Client: The target is the UPF0122 protein GXZ13_02660 from Synergistaceae, or possibly one domain of it.

Target sequence: MSELNTLQQRIRDGLLFDSYSSLISKKQYAACEMILLQDLSFSEAAEKIGVSRQGVHDLLTRAREHMENYEISLRLLEKNSRIAEIKKLLEINKDCIPSNFYNQIKSLLIK

Starting minibinder: MRKMTEEERRKKQLFRASFQRKLDKIEADPSFNASEEGRAEQALQMQLVQDAIDFLDDLLASN

Backbone model:
């Protein structure tokens, strides 16, 4: 995997955690928070959780599997990403759109 | 989609801060300066992280 692809996966893991953290186990949550959010090392996280470094790796792997499965079913991350892109297009084209139409669309997108 | 709780908002802001730290580290990393290809790679990595930050900022602004 290229360094760019590795960075993309790290970003995706973070965004998945942001979307689905309430749906994974407490130990998985703790591992994700320490590694992805707090930037702790695997050794530091292992000490705080009370597992081995391999245990942290396993917790992260299981958490990713669960969160990806939720994303397959719910597509929250994908839908929010598409909404963000539509907002960008609306703003770029703001001057070409009647004001009332712009306001109506923006209102729907912000909700 | 329900309104974000105060705790959810705070966690999302902390997550944004984590991405900001990553962006700062990529920008400051001198190993990219060795070649034109290195500087191009740095710009691509910074853009990927910036896109994630912008996405989180959009969610925070929408709720």
């Amino acid at each position: 995997m290229s360094e760019l692809n590795t960075l993309q996966q790290r970003i995706r893991d973070g965004l998945l955690f942001d979307s689905y953290s309430s749906l994974i186990s407490k130990k998985q949550y703790a591992a994700c928070e320490m590694i992805l959010l707090q930037d702790l090392s695997f050794s530091e996280a292992a000490e705080k959780i009370g597992v081995s470094r391999q245990g942290v790796h396993d917790l992260l792997t299981r958490a990713r599997e669960h969160m990806e499965n939720y994303e397959i079913s719910l597509r929250l991350l994908e839908k929010n990403s598409r909404i963000a892109e539509i907002k960008k297009l609306l703003e770029i084209n703001k001057d070409c759109i009647p004001s009332n139409f712009y306001n109506q669309i923006k209102s729907l997108l912000i909700k | 989609m329900r309104k974000m709780t105060e705790e959810e908002r705070r966690k999302k802001q902390l997550f944004r801060a984590s991405f900001q730290r990553k962006l700062d580290k990529i920008e400051a990393d001198p190993s990219f300066n060795a070649s034109e290809e290195g500087r191009a790679e740095q710009a691509l990595q910074m853009q990927l992280v910036q896109d994630a930050i912008d996405f989180l900022d959009d969610l925070l602004a929408s709720n």

How does this design sit on the target?

Consultant: Every structure and binding outcome here is computed, with nothing measured. The 63-residue binder uses its first and third helices. On the first, Phe15 and Phe19 cover a patch that includes target Ile11, Gly14, Leu15 and Leu37, while binder Lys12 and Arg21 form salt bridges to target Asp18 and Asp39, respectively. On the third, Leu48 and Val49 meet target Leu7, binder Phe55 lies against target Leu15 and Leu77, and the far end reaches target Asn80 and Lys87. This design is our template, the running best on which each round builds.

Client: What does K22A+L59H do? Binder Lys22, on the first helix, rests against target Leu7, and binder Leu59, on the third, against target Asn80.

Consultant: Predicted binding is reduced. Ala22 only grazes target Arg10, while His59 still meets target Asn80. Losing the contact with target Leu7 may matter, but the two substitutions cannot be separated.

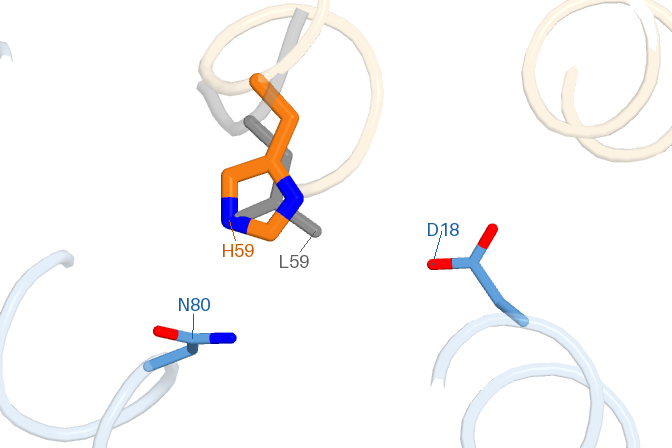
L59H near target Asp18 and Asn80, with the old side chain gray, the new one orange and target residues blue. Here and below, any dashes link polar atoms that lie close in one sampled model; the discussion ignores those that don't recur across predictions.

Client: And K22W+L44N? It replaces the same lysine, plus third-helix Leu44, which just brushes target Leu4.

Consultant: The modelled interface deteriorates. Trp22 lies against target Leu7 and Arg10, and Asn44 finds no lasting partner. Keeping target Leu7 covered is apparently not enough for this pair.

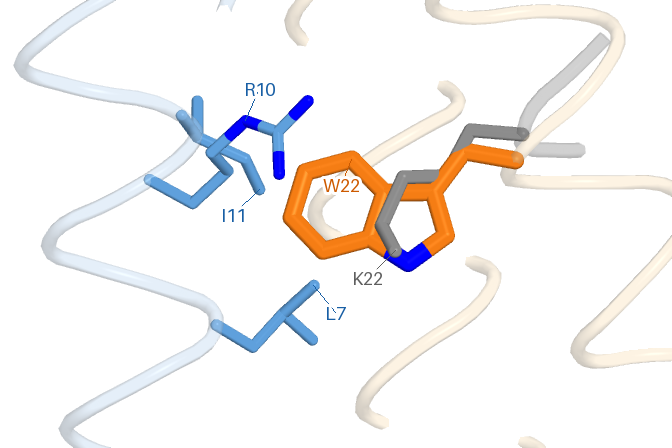
K22W beside target Leu7, Arg10 and Ile11.

Client: In L59I+S62Y, the old leucine touches target Asn80 and the old serine hydrogen-bonds to target Lys87. How does that fare?

Consultant: Computed binding goes down. Ile59 loses hold of the target, and Tyr62 leans on target Lys87 and Ile110 without the hydrogen bond. The ring's packing may not repay those losses.

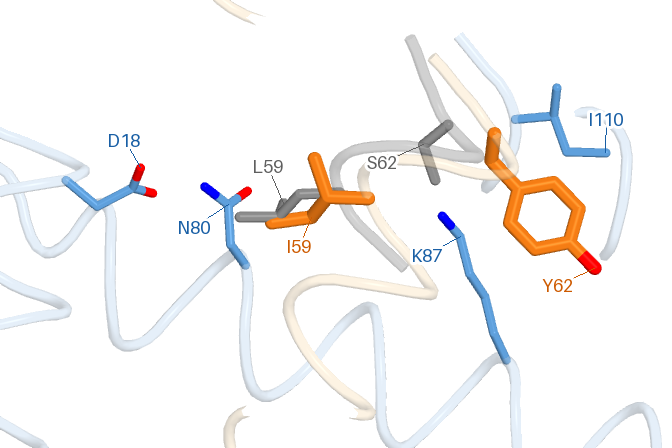
L59I+S62Y with target Asp18, Asn80, Lys87 and Ile110.

Client: What about K11R? Lys11, on the binder's first helix, hydrogen-bonds to target Tyr29.

Consultant: Predicted affinity increases, and K11R enters the template. Arg11 lies against target Phe17 and Leu37 and engages target Asp18 through both a salt bridge and a backbone hydrogen bond. Its broad guanidinium group probably serves more partners than lysine's amine can.

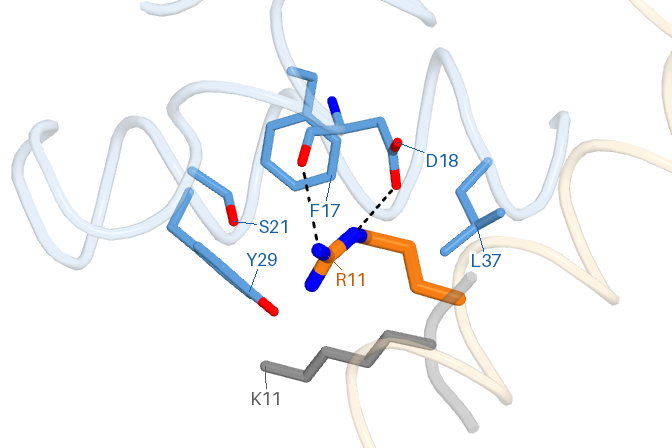
K11R among target Phe17, Asp18, Ser21, Tyr29 and Leu37.

Client: How about M1S+E7Y? In this template, Met1 in the binder's opening loop touches target Lys111, and first-helix Glu7 hydrogen-bonds to target Tyr29.

Consultant: This is expected to be a stronger binder, so both substitutions carry forward. Ser1 still touches target Lys111, and Tyr7 has no consistent contact in this model. The contacts do not explain the gain.

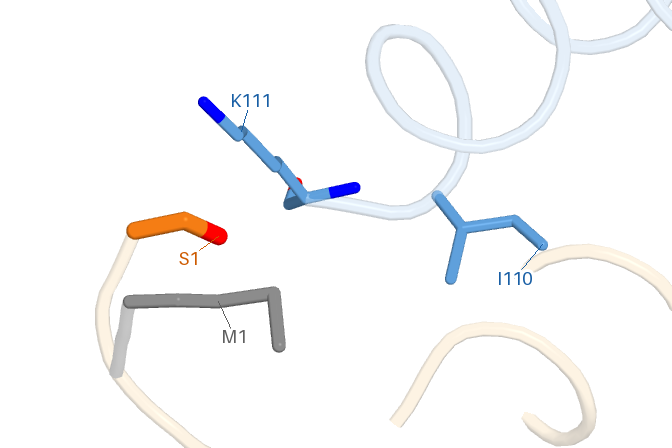
M1S beside target Ile110 and Lys111.

Client: What happens with K22M? Binder Lys22 touches target Leu7 and sits near target Arg10, another positive charge.

Consultant: Predicted affinity decreases. Met22 contacts both residues without the charge repulsion, but binder Arg11 loses its interactions with target Asp18. That loss might outweigh the local relief.

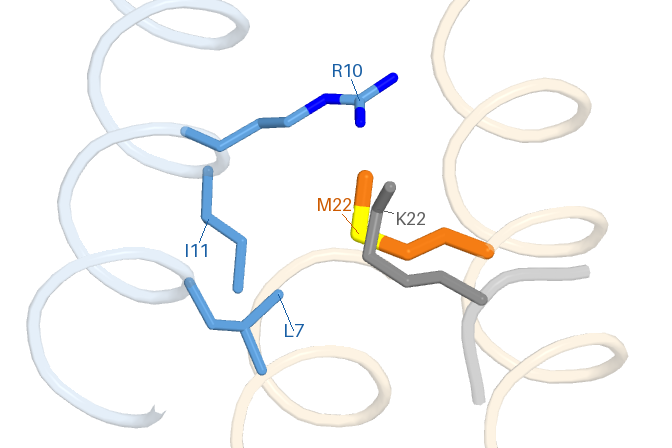
K22M with target Leu7, Arg10 and Ile11.

Client: And E41V+Q45I, on the third helix? Glu41 skims target Glu3 and Leu4, while binder Gln45 rests on target Leu4 and Leu7.

Consultant: Computed binding goes down sharply. The binder cannot be placed reliably, so there are no new contacts to read. Valine and isoleucine branch close to the backbone and may suit this helix poorly, though neither is tested alone.

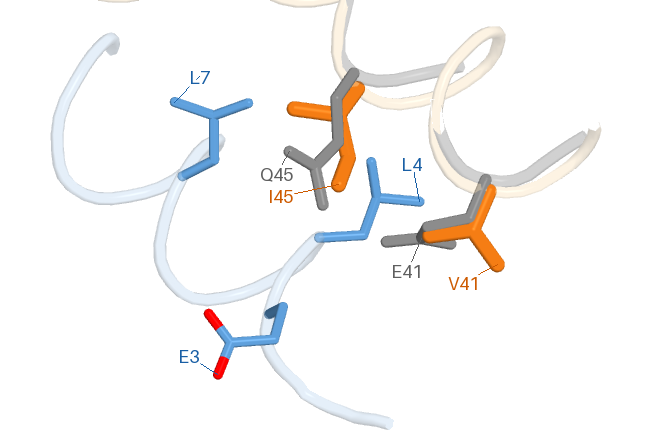
E41V+Q45I laid onto the earlier design's pose, near target Glu3, Leu4 and Leu7.

Client: L59G+S62P replaces the binder's contacts with target Asn80 and Lys87 in another way. What follows?

Consultant: The modelled interface deteriorates badly. Neither new residue holds the target, and binder Arg11 loses its salt bridge to target Asp18. Glycine is flexible and proline lacks a backbone hydrogen-bond donor, so together they may fray the third helix's end.

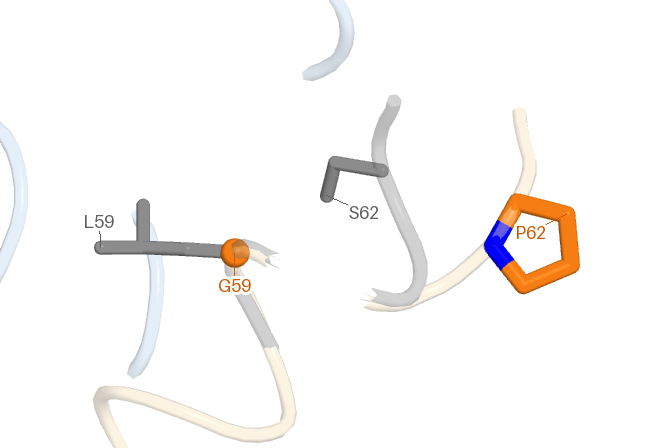
L59G+S62P with the old binder laid onto the new pose and no target residue close enough to draw.

Client: What of L56F? Leu56, on the binder's third helix, sits against target Leu15.

Consultant: Predicted binding is greatly reduced. Phe56 keeps that contact and reaches target Asp18, which loses its salt bridge to binder Arg11. The larger ring plausibly crowds a polar site used by the first helix.

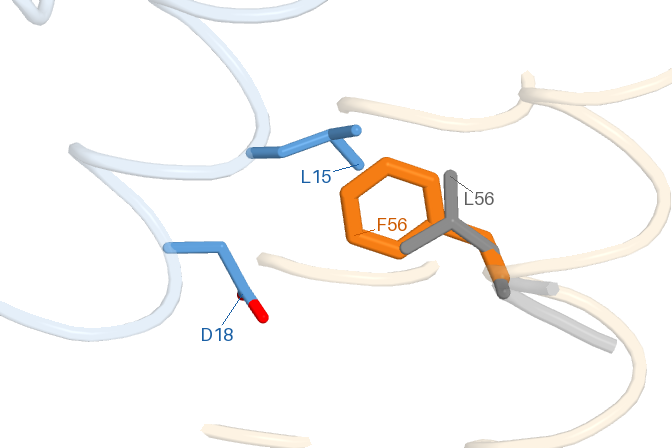
L56F beside target Leu15 and Asp18.

Client: How does F15V+K22M fare? Binder Phe15 covers target Gly14, Phe17, Asp18, Leu36 and Leu37, and binder Lys22 still lies by target Leu7 and Arg10.

Consultant: The modelled interface improves, and the pair joins the template. Val15 touches target Gly14, Asp18 and Leu37, and binder Met22 meets target Arg10. Binder Phe19 now reaches target Gly14, while binder Arg11 trades its salt bridge for a hydrogen bond to target Ser21. Since K22M alone sets the same template back, valine earns the credit, at least alongside methionine. Its smaller size may let the helix settle better.

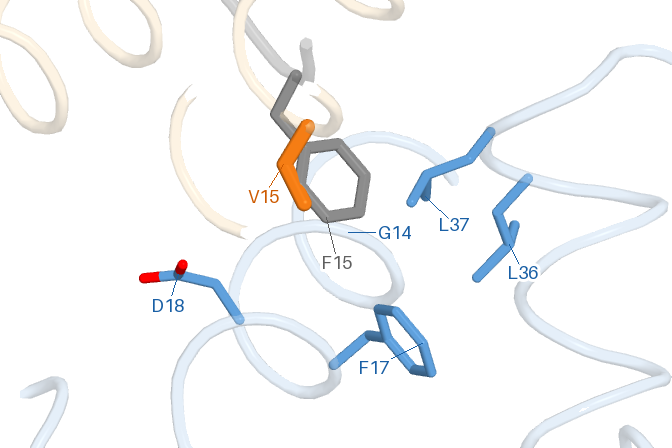
F15V among target Gly14, Phe17, Asp18, Leu36 and Leu37.

Client: And Q45M, where the binder's glutamine touches target Leu7?

Consultant: Predicted binding is essentially unchanged, so Gln45 stays. Methionine makes the same contact, suggesting that either long, flexible side chain can supply it.

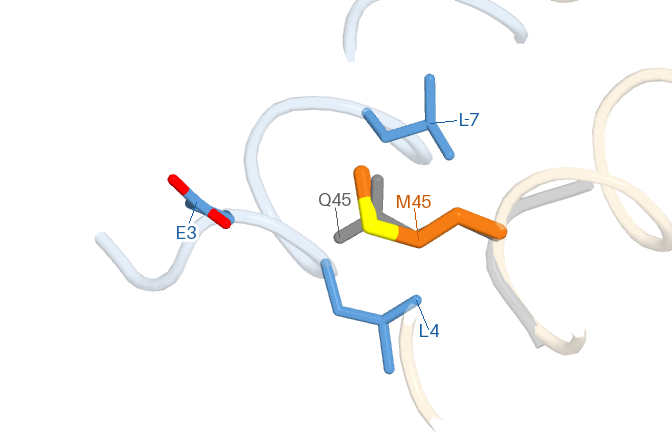
Q45M near target Glu3, Leu4 and Leu7.

Client: What does E41L do? Binder Glu41 has only a glancing contact with target Leu4.

Consultant: Computed binding holds about level, and the template stands. Leu41 merely brushes target Glu3, so the position probably lies too far out for added hydrophobicity to pay.

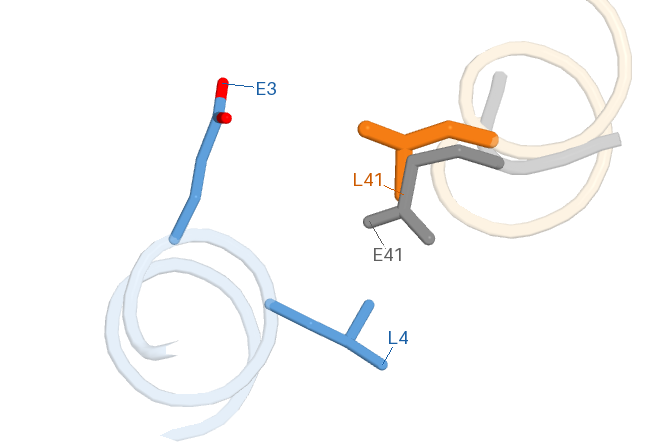
E41L beside target Glu3 and Leu4.

Client: How about R21Y? First-helix Arg21 hydrogen-bonds to the backbone of target Leu37 and pairs with target Asp39.

Consultant: This is expected to be a much weaker binder, and no trustworthy placement emerges. Tyrosine cannot supply the positive charge, which suggests that arginine's polar contacts help anchor the helix.

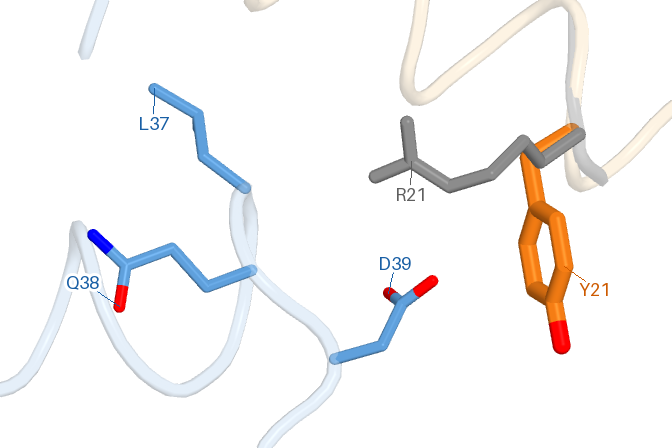
R21Y laid onto the earlier design's pose, by target Leu37, Gln38 and Asp39.

Client: And R11K+V15Y? The arginine contacts target Phe17, Ser21 and the Asp18 backbone, and the valine contacts target Gly14, Asp18 and Leu37.

Consultant: Predicted affinity decreases steeply. Lys11 gives up arginine's contacts and scarcely reaches target Tyr29. Binder Tyr15 meets target Phe17, Asp18 and Leu37 but leaves Gly14. Lost hydrogen bonds and added bulk could both contribute.

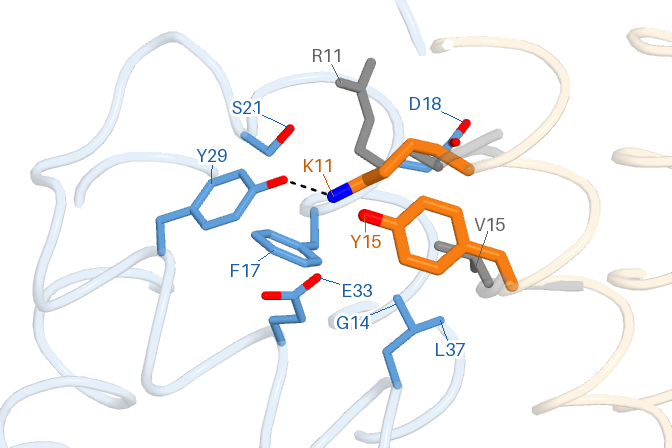
R11K+V15Y among target Gly14, Phe17, Asp18, Ser21, Tyr29 and Leu37.

Client: What comes of K3R+E41L? Lys3, in the binder's opening loop, has no regular partner, and binder Glu41 grazes target Leu4.

Consultant: Predicted affinity stays about the same, and neither substitution is kept. Neither new residue engages the target consistently, as one would expect of peripheral positions.

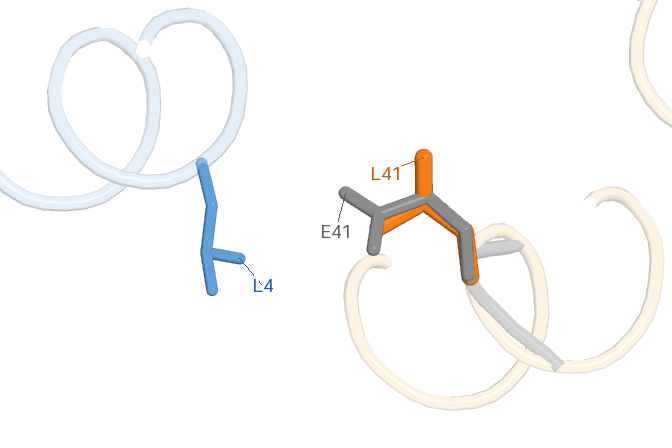
E41L near target Leu4.

Client: What about F19S+L59P? Binder Phe19 spans target Ile11, Gly14 and Leu15, and binder Leu59 meets target Asn80.

Consultant: Computed binding goes down a long way. Ser19 loses touch with the patch, Pro59 contacts target Lys87, and binder Ser62 loses its hydrogen bond to that lysine. Serine is probably too small and polar for this hydrophobic surface, and proline may distort the third helix.

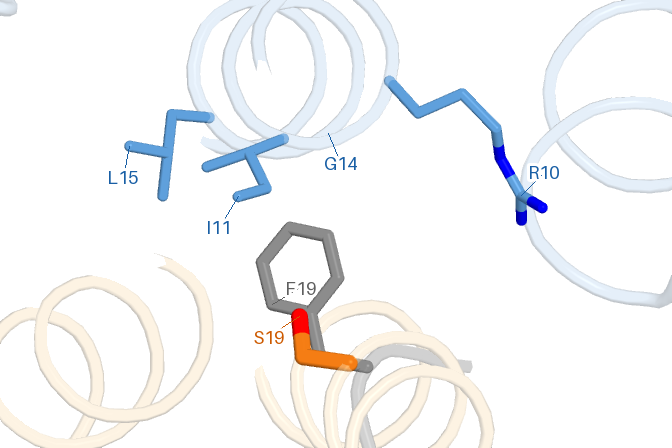
F19S with target Arg10, Ile11, Gly14 and Leu15.

Client: How does V15Y+I26L do? Binder Val15 sits over target Gly14, Asp18 and Leu37, and Ile26, farther along the binder's first helix, touches target Leu7.

Consultant: The modelled interface deteriorates severely. Tyr15 again reaches target Phe17, binder Arg11 loses target Phe17 and Ser21, and binder Leu26 makes no lasting contact. Both Tyr15 variants fare badly, hinting that the ring competes for space near target Phe17, but neither isolates it.

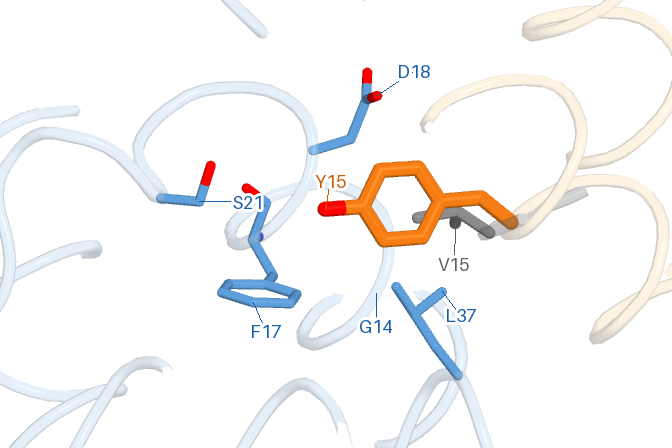
V15Y among target Gly14, Phe17, Asp18, Ser21 and Leu37.

Client: And L59P alone, replacing the leucine against target Asn80?

Consultant: Predicted binding is reduced. Pro59 only skims target Lys87, and several first-helix contacts shift, perhaps because proline disturbs the helical backbone. The drop is smaller than with F19S+L59P, so losing binder Phe19 appears to carry its own cost.

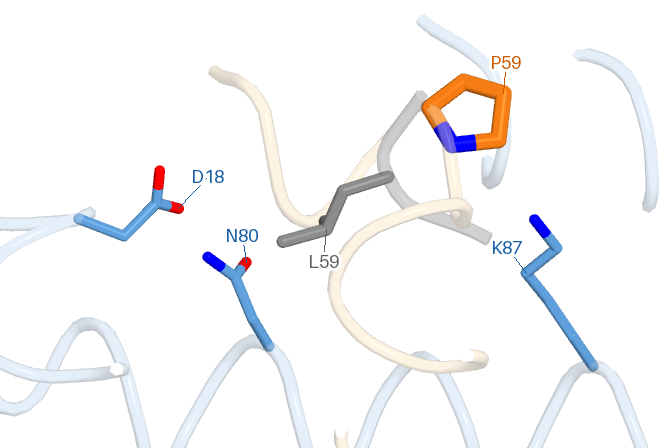
L59P with target Asp18, Asn80 and Lys87.

Client: What does Q45M+D58E give? Binder Gln45 touches target Leu7, and third-helix Asp58 rests on target Ala84 while pairing with target Lys87.

Consultant: Computed binding is roughly unchanged, so the template remains. Met45 and Glu58 keep the packing, but the salt bridge disappears. That charge pair may contribute little here.

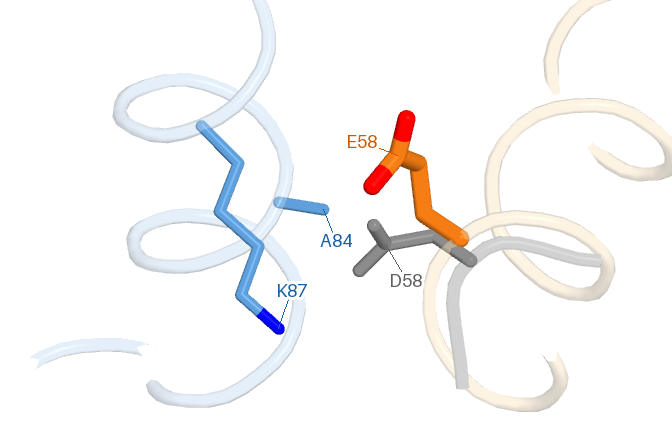
D58E beside target Ala84 and Lys87.

Client: Which design comes out best overall?

Consultant: The one carrying M1S+E7Y+K11R+F15V+K22M. Its interface is modelled with confidence, and it is expected to be a far stronger binder than the start.

Its sequence: SRKMTEYERRRKQLVRASFQRMLDKIEADPSFNASEEGRAEQALQMQLVQDAIDFLDDLLASN

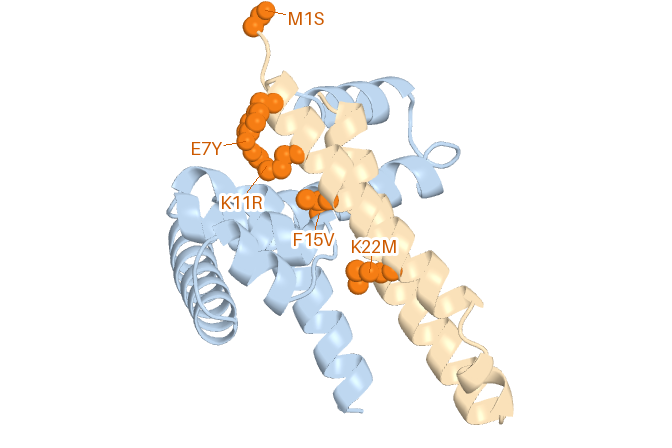
The whole final complex, with the target pale blue, the binder pale orange and side chains that differ from the start as orange spheres.

Client: So what does this target want from a binder?

Consultant: The predictions favor a hydrophobic center with polar anchors beside it. On the binder's first helix, that means aromatic Phe19 over target Ile11, Gly14 and Leu15, and compact Val15, at least when paired with Met22. They favor arginine at binder position 11, by target Phe17, Asp18 and Ser21, and at position 21, by target Leu37 and Asp39.

On the third helix, they favor Leu56 against target Leu15, and binder Leu59 against target Asn80. Binder Leu48, Val49 and Phe55 supply further hydrophobic packing, though no round varies them. Binder positions 41, 45 and 58 tolerate leucine, methionine and glutamate, respectively, without gain.

In the binder, the predictions argue against an aromatic ring at 21 or 56, serine at 19 and proline at 59. On evidence from paired substitutions only, they also disfavor tyrosine at 15, valine at 41 with isoleucine at 45, and glycine at 59 with proline at 62.